Target, a bacterial CRM domain-containing protein: MSDALTSAQTRKLKAIAQRLDASIKIGKNGLTDGFLKEVDDALKRDELVKVRFVEFKEEKKELAPKIAEQTQSHLVTRVGHVAVYYREKPDPAKRNIKE

Starting antibody Fv: VH: QVQLQESGPGLVAPSQSLSITCTVSGFPFTSEFFNWVRQPPGKGLEWLGMILLPRQKYYNSALKSRLSISKDNSKSQVFLKMNSLHTDDTARYYCARLERYRFDYWGQGTTVTVSS VL: DIVLTQSPASLSASVGETVTITCRASGNIDKWLAWYQQKQGKSPQLLVYYASNLADGVPSRFSGSGSGTQYSLKINSLQPDDFGSYYCQHGVSSVTFGGGTKLEIK

Here is the predicted structure of the unmutated complex.
């Protein structure tokens, strides 16, 4: 089981996330394999990704944790209609975000 | 802990409809990926579809026109309906929970025979 | 949709041998692959997820590996309890299973 984020890690990740664009959007088709792959690819590339709920705004509380679950990532924060996910790269030398 | 138990009709005539109920016990129910998977005698596993939320349902594209999946949160039950049965629909029908890209809990399955 | 091609379709082996079962995906699945064991008359049981992580309670003689489109399940020191069928699986909104591998113990 991967480690939970500490409060310090969460604050750092939130600060970095403030400058991110929400380049990935969840639309009317929801949690498709295509959407999950898009999130997974972004996590592999950038480690930190912001997702916007264009649809399912009322279901965001349920869907946001499921996205983290299905991408084996951490749900860093959920504010308004966006959720931020973090997954560190396996190779420490290649990580974008250092502890 | 999550437990899943299927109940169905056993024997059904061709051209009729199949209805199977999966009763879930344990916690939680409302926000889990519940799936239907079938296995014809001596053959492999075939995914039929899943439900997470009332507007978050997905179906096997080859069978979609005949399938309907729904749930009742108050009874912790998931339902499969399949219309226009053929003898090829004879199978053991499982409900299963998907978590983190894998099926971690399976019911024991219920056998449905489609025969005149 | 992803298609999983599993091989061999059947396999006979003796207790103590090592066997390997393969699963090929029609496109890159980035290790999002699980393996299941199904003993006759029973429900499938999870063995491996995310290509290489053992599920709780699974003996360490089972191991999974692979990346991209090619994946393997290896069983070291085969035991009598290991006979049955094995399936690979991918997907969330469009789930697919491999065709299965029937493992028979001599």
């Amino acid at each position: 089981m991967s480690d939970a984020l500490t409060s310090a890690q969460t604050r750092k990740l939130k600060a970095i996330a403030q400058r991110l664009d929400a380049s990935i959007k969840i639309g009317k088709n929801g949690l498709t394999d295509g959407f999950l792959k898009e999130v997974d690819d972004a996590l592999k590339r950038d480690e930190l990704v912001k997702v916007r709920f264009v649809e399912f705004k009322e279901e965001k509380k349920e869907l946001a944790p499921k996205i983290a679950e299905q991408t084996q990532s951490h749900l860093v924060t959920r504010v308004g209609h966006v959720a931020v996910y973090y997954r560190e790269k396996p190779d420490p030398a290649k990580r974008n975000i250092k502890e | 802990q999550v437990q899943l138990q299927e109940s169905g009709p056993g024997l059904v005539a061709p051209s009729q409809s199949l209805s199977i109920t999966c009763t879930v016990s344990g916690f939680p129910f409302t926000s889990e990926f519940f799936n239907w998977v079938r296995q014809p005698p001596g053959k492999g596993l075939e995914w039929l579809g899943m439900i997470l939320l009332p507007r978050q349902k997905y179906y096997n594209s080859a069978l979609k026109s005949r399938l309907s999946i729904s749930k009742d949160n108050s009874k912790s039950q998931v339902f499969l309906k399949m219309n226009s049965l053929h003898t090829d629909d004879t199978a053991r029908y499982y409900c299963a929970r998907l978590e983190r890209y894998r099926f971690d809990y399976w019911g024991q399955g219920t056998t449905v025979t489609v025969s005149s | 949709d992803i298609v999983l091609t599993q091989s061999p379709a059947s396999l006979s082996a003796s207790v103590g041998e090592t066997v390997t079962i393969t699963c090929r995906a029609s496109g890159n699945i980035d290790k999002w692959l699980a393996w299941y064991q199904q003993k006759q008359g029973k429900s499938p049981q999870l063995l491996v997820y995310y290509a290489s992580n053992l599920a709780d309670g699974v003996p360490s003689r089972f191991s999974g590996s692979g990346s991209g489109t090619q994946y393997s399940l290896k069983i070291n020191s085969l035991q009598p309890d290991d006979f049955g069928s094995y399936y690979c699986q991918h997907g969330v909104s469009s789930v697919t299973f491999g065709g299965g591998t029937k493992l028979e113990i001599k």

The site spanned two helical stretches of the target, one bearing D33, L36, K37, D40, D41 and K44, the other E59, E62, L63, K66, E69, Q70 and T71. Loop residues N29 to T32, F56, Q72 and R87 completed it. Numbering is sequential along each chain, and antibody residues are marked heavy or light.

All structures and outcomes were computed, with each mutation's effect inferred from a model rather than measured. Each mutant was built on and compared with the incumbent, the best design so far.

## Mutant 1: heavy S31H

Heavy S31H, in CDR-H1, left predicted affinity about the same, and the starting design remained the incumbent. Both residues rested against target E62 and hydrogen bonded to target K66 through the backbone, a bond that needs no particular side chain.

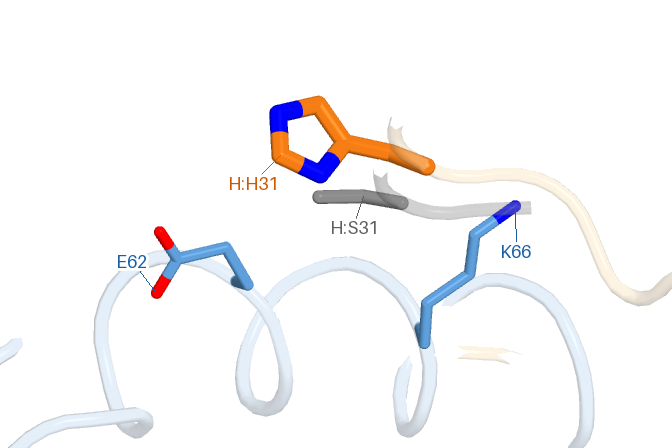
Heavy S31H beside target E62 and K66, with the old side chain gray, the new one orange and target residues blue. The close-ups each come from a single predicted structure, whose polar contacts are dashed; the text goes by what most predictions agree on, which may be fewer bonds.

## Mutant 2: light G91K

Light G91K, in CDR-L3, caused a large predicted loss and was dropped. The glycine had only grazed target D33, and the mutant could not be placed reliably. Lysine might have paired with that acid, but there was perhaps no room for its long side chain.

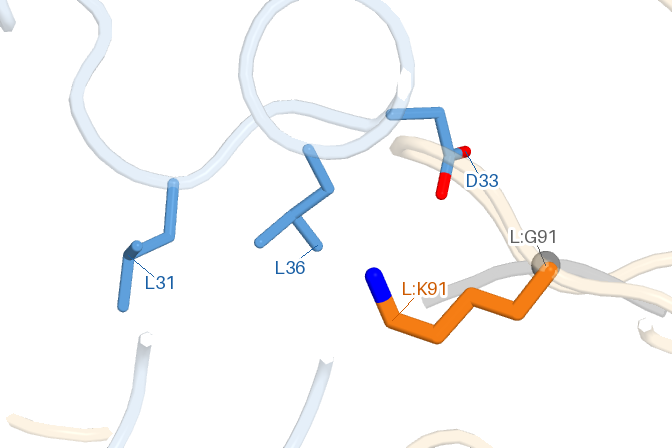
Light G91K laid onto the earlier pose, near target L31, D33 and L36.

## Mutant 3: heavy Y58P, light D30E

With heavy Y58P in CDR-H2 and light D30E in CDR-L1, predicted affinity decreased sharply, and the incumbent stayed. Heavy Y58 had hydrogen bonded to the backbone of target N29 and L31. Light D30 had formed salt bridges with target K37 and K44, close to the like-charged D40 and D41. No dependable pose emerged, and either the rigid proline or the longer acid could have been responsible.

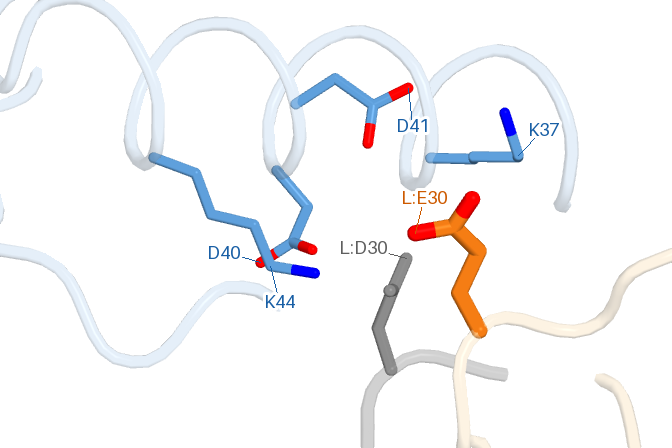
Light D30E with target K37, D40, D41 and K44.

## Mutant 4: heavy L53R, light D30E, light S94I

Heavy L53R (CDR-H2), light D30E and light S94I (CDR-L3) together gave a large predicted loss and were discarded. Heavy L53 had packed against target E59, E62 and L63, while the backbone of light S94 had bonded to target D33. Arginine might seem suited to those glutamates, but the model settled on no pose, leaving the individual effects unknown.

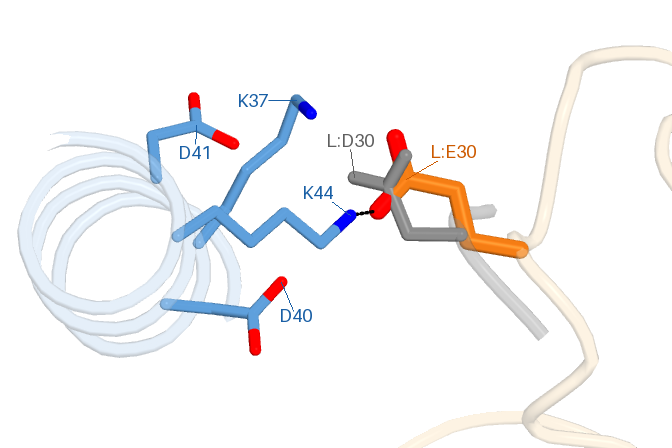
Light D30E among target K37, D40, D41 and K44.

## Mutant 5: heavy R55N, light W32R, light V92K

Predicted affinity fell steeply with heavy R55N (CDR-H2), light W32R (CDR-L1) and light V92K (CDR-L3), so none was kept. Heavy R55 had paired with target E59 and leaned on F56. Light W32 had hydrogen bonded to target D40 and lain against Q70 to Q72, and light V92 had touched target L36. The new pose was uncertain. Removing a salt bridge while putting charges in place of hydrophobic side chains was plausibly too disruptive.

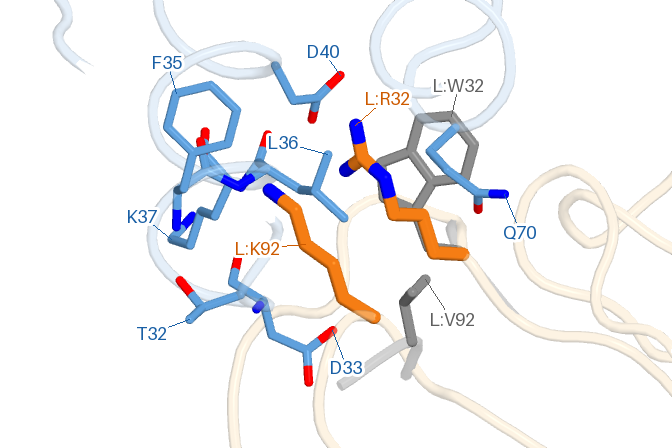
Light W32R and V92K laid onto the earlier pose, with target T32, D33, F35, L36, K37, D40 and Q70.

## Mutant 6: heavy R100K, light D30N

Heavy R100K (CDR-H3) with light D30N made no appreciable difference to predicted affinity, and the incumbent held. The lysine stayed against target E69 and added a backbone hydrogen bond to Q70. Light N30 exchanged the salt bridges to target K37 and K44 for a hydrogen bond to D41. Neutralizing this position removed repulsion from target D40 and D41 along with the attraction, and the two may have cancelled.

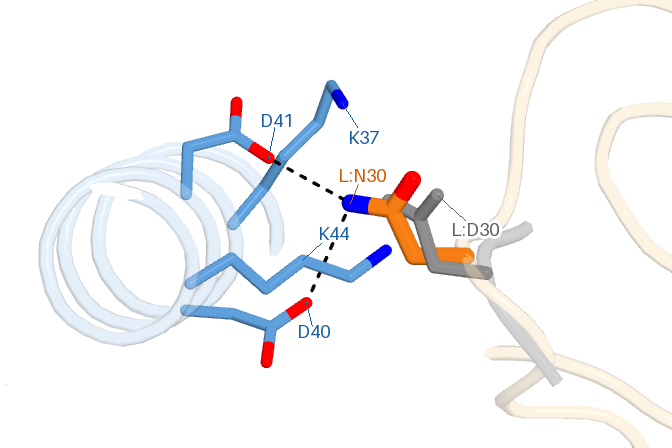
Light D30N with target K37, D40, D41 and K44.

## Mutant 7: heavy Y101I, light Y49T, light S93E

Combining heavy Y101I (CDR-H3), light Y49T (framework) and light S93E (CDR-L3) brought a large predicted loss, and the set was dropped. Heavy Y101 had made a backbone bond to target Q70, and light Y49 had no stable contact. Light S93 had touched target T32 and hydrogen bonded to both the backbone and side chain of D33. Glutamate there would probably repel D33, though the mutant had no reliable pose to confirm it.

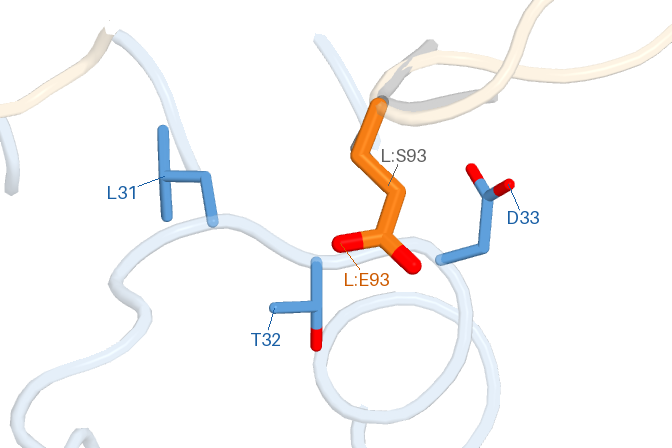
Light S93E beside target L31, T32 and D33.

## Mutant 8: heavy L98S, heavy E99D, light G91T

Heavy L98S and E99D, both in CDR-H3, plus light G91T decreased predicted affinity greatly and were not retained. Heavy L98 had only brushed target Q70, and heavy E99 had lain against target E69, a charge mismatch that aspartate would preserve. The complex could not be modelled with confidence. Light G91 had now been replaced in two poor mutants, hinting that it needed to stay small.

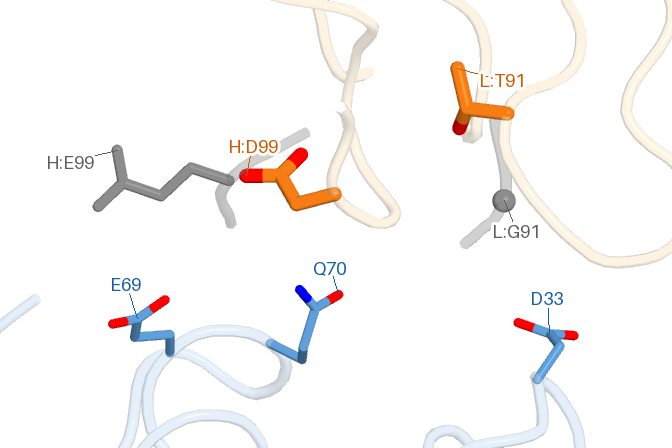
Heavy E99D and light G91T with target D33, E69 and Q70.

## Mutant 9: heavy E32Y, heavy Q56T, light D30E

A large predicted loss followed heavy E32Y (CDR-H1), heavy Q56T (CDR-H2) and light D30E, leaving the incumbent in place. Heavy E32 had formed a salt bridge with target K66, which tyrosine cannot do. Heavy Q56 had bonded to the backbone of target L31 and reached F56 and L63, perhaps too far for threonine. No trustworthy pose resulted. Light D30E had again accompanied a loss, but never on its own.

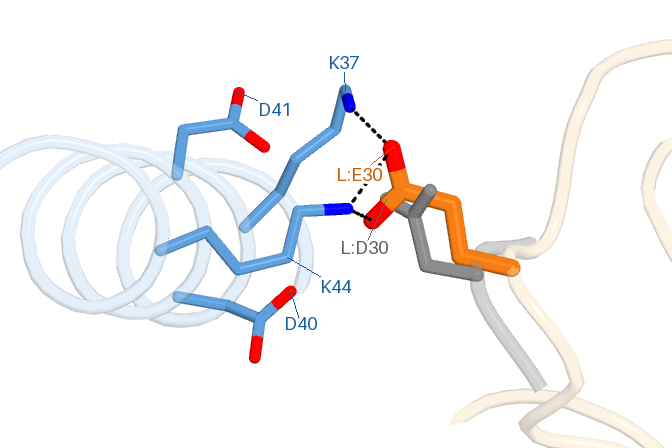
Light D30E near target K37, D40, D41 and K44.

## Mutant 10: heavy Y58R, light W32N, light V92L

Heavy Y58R, light W32N and light V92L left predicted affinity roughly level and were not carried forward. Heavy R58 and light N32 held no lasting target contacts, unlike the aromatics they replaced. Light L92 kept its backbone bond to target D33 and its packing on L36, and also reached Q70. Some heavy-chain packing disappeared, but new hydrogen bonds, from heavy Q56 to the target N29 backbone and from heavy E99 to target Q70, may have compensated.

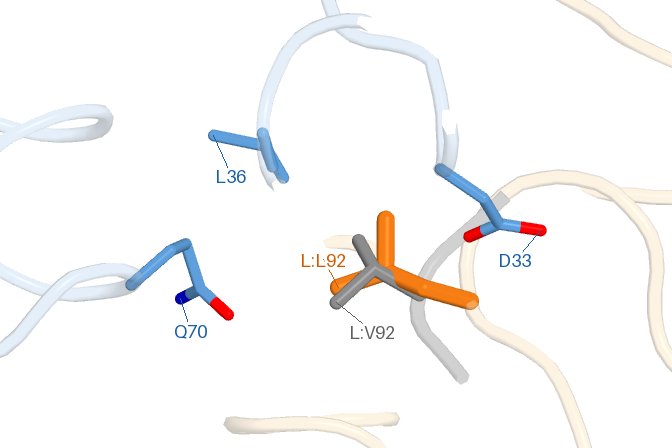
Light V92L with target D33, L36 and Q70.

## Mutant 11: heavy R55Y

Heavy R55Y decreased predicted affinity and was dropped. Tyrosine kept neither the salt bridge to target E59 nor the packing on target F56, and neighbouring heavy Q56 lost its bond to the target L31 backbone. Arginine apparently suited this spot because it offered both reach and positive charge.

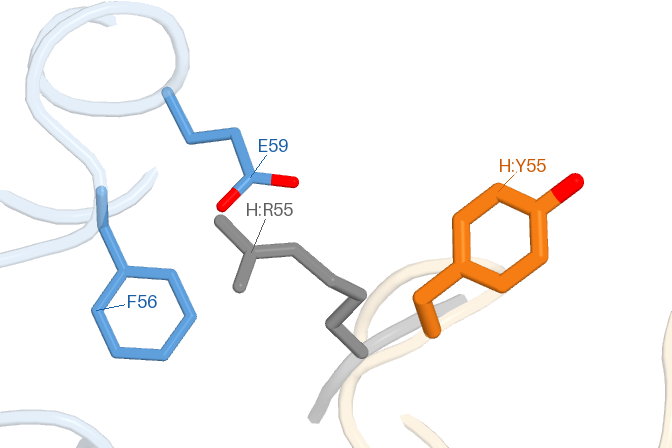
Heavy R55Y beside target F56 and E59.

## Mutant 12: heavy Y58P

On its own, heavy Y58P produced a large predicted loss, and the incumbent remained. No reliable pose was found, so this mutation could account for mutant 3. Mutant 10 had given up the same bonds to target N29 and L31 without a net cost, which suggested that proline did further harm by distorting the antibody backbone.

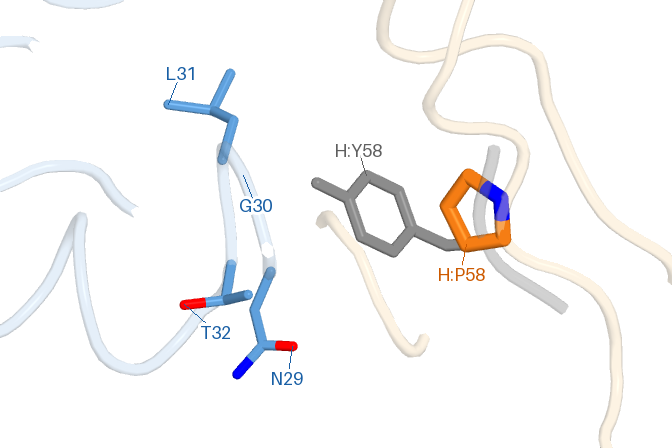
Heavy Y58P with target N29, G30, L31 and T32.

## Mutant 13: heavy E99Y

Heavy E99Y increased predicted affinity and became the incumbent. The glutamate had pressed against target E69, placing like charges together. Tyrosine kept that packing with a neutral ring, so relief of repulsion was the likely reason.

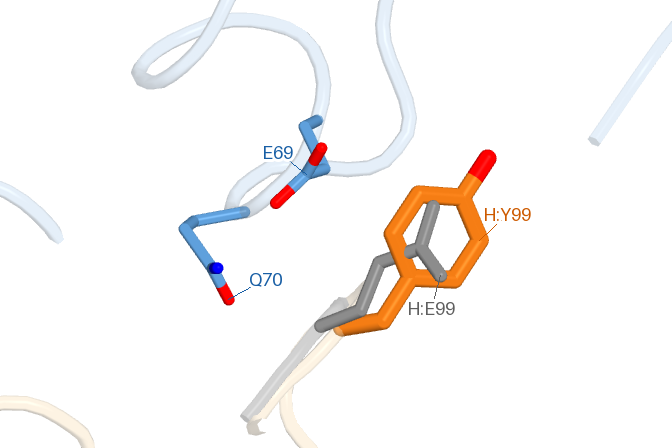
Heavy E99Y beside target E69 and Q70.

## Mutant 14: heavy T30R, F33L, Q56M

Heavy T30R and F33L in CDR-H1, together with heavy Q56M, gave a predicted gain, and all three joined heavy E99Y in the incumbent. Heavy position 30 had no stable target contact before or after. Heavy L33 stayed on target K66 but lost L31 and Q70, and heavy L53 lost target L63. Heavy M56 traded glutamine's hydrogen bond for packing on target G30 and L31 while retaining F56 and L63. Methionine plausibly suited this hydrophobic patch, although its contribution was not isolated.

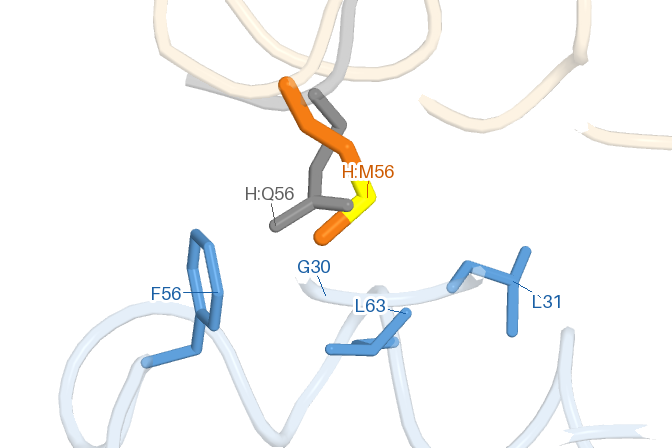
Heavy Q56M with target G30, L31, F56 and L63.

## Mutant 15: heavy S31G, light V92T

Predicted affinity decreased with heavy S31G and light V92T, and neither was kept. Their backbone bonds to target K66 and D33 survived, as did the light-chain packing on target L36, and heavy R100 gained a backbone bond to target Q70. The contacts did not explain the loss. Glycine's flexibility or a hydroxyl beside L36 might have contributed.

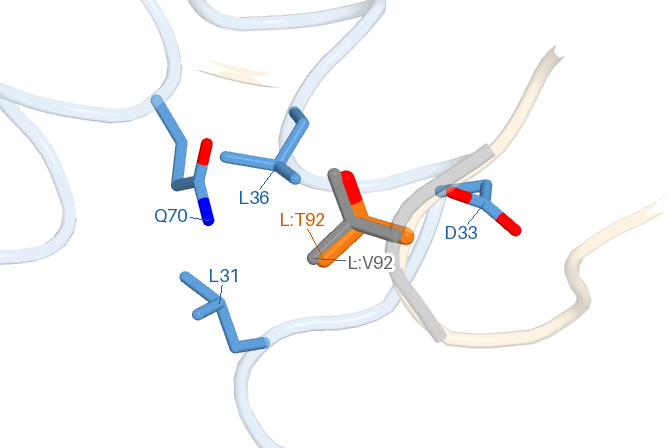
Light V92T with target L31, D33, L36 and Q70.

## Mutant 16: heavy M56F

Heavy M56F resulted in a predicted loss, so methionine stayed. The ring still touched target G30, L31 and L63 but missed target F56, and heavy L33 came away from target K66. The patch seemed to fit a flexible chain better than a rigid ring.

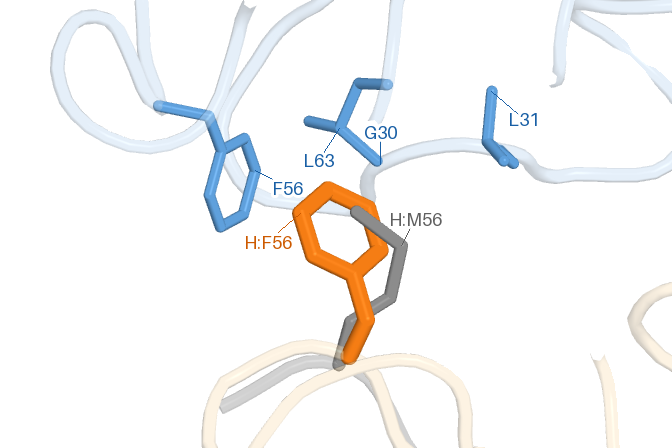
Heavy M56F with target G30, L31, F56 and L63.

## Mutant 17: heavy Y58M, heavy L98V, light V92L

Heavy Y58M, heavy L98V and light V92L lowered predicted affinity and were set aside. Heavy M58 merely skimmed target N29, lacking tyrosine's hydrogen bonds, and heavy V98 lost a faint contact with target Q70. Light L92 preserved valine's contacts. In CDR-H3, the backbone bond to target Q70 passed from heavy Y101 to heavy R100, which shifted from target E69 toward Q72. Either heavy-chain mutation could have been costly.

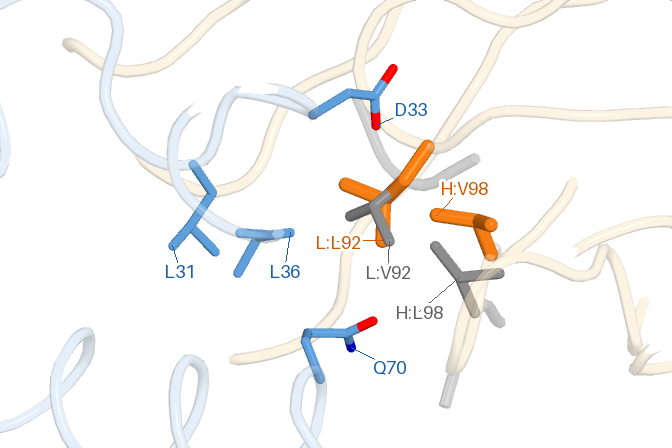
Light V92L and heavy L98V with target L31, D33, L36 and Q70.

## Mutant 18: heavy L52F, R100K

With heavy L52F (CDR-H2) and heavy R100K, predicted affinity increased, making this the new incumbent. Leucine had touched only target K66, whereas phenylalanine also reached L31, E62 and L63, and heavy L33 regained target L31. Heavy R100 had packed against target M1 and E69 and hydrogen bonded to Q72, but lysine made only glancing contacts. The ring's broader packing was the likelier source of the gain, though it was not tested alone.

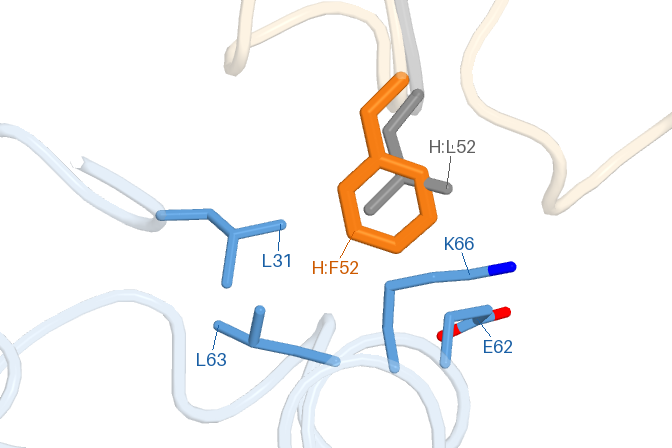
Heavy L52F with target L31, E62, L63 and K66.

## The resulting design

Mutant 18 was the best overall, with a confidently modelled interface and a large predicted gain over the start. It carried heavy T30R, F33L, L52F, Q56M, E99Y and R100K, with the light chain unchanged.

Final sequence: VH: QVQLQESGPGLVAPSQSLSITCTVSGFPFRSELFNWVRQPPGKGLEWLGMIFLPRMKYYNSALKSRLSISKDNSKSQVFLKMNSLHTDDTARYYCARLYKYRFDYWGQGTTVTVSS VL: DIVLTQSPASLSASVGETVTITCRASGNIDKWLAWYQQKQGKSPQLLVYYASNLADGVPSRFSGSGSGTQYSLKINSLQPDDFGSYYCQHGVSSVTFGGGTKLEIK

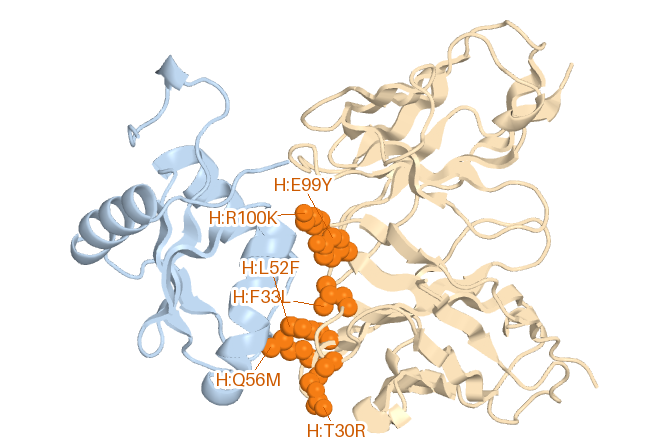
The whole final complex, with the target pale blue, the antibody pale orange and side chains that differ from the start as orange spheres.

## What the predictions favored

The predictions favored hydrophobic coverage of target L31, F56, L63 and the stalk of K66. The best design supplied it with leucine at heavy 33, an aromatic ring at heavy 52 and flexible methionine at heavy 56. Around that patch, they favored arginine at heavy 55 for target E59 and neutral tyrosine at heavy 99 against target E69. The design also retained heavy E32 opposite target K66 and heavy Y58 against the target N29 to L31 backbone.

On the light chain, V92, S93 and S94 held target D33 through hydrogen bonds, with V92 also covering L36. Light D30 and W32 contacted the helix around target D40, but each was replaced in a mutant with no net predicted cost.

The clearest things to avoid were proline at heavy 58, lysine at light 91, tyrosine at heavy 55, phenylalanine at heavy 56 and an acid at heavy 99. Light D30E and S93E were suspect too, but only from mutants that carried other changes.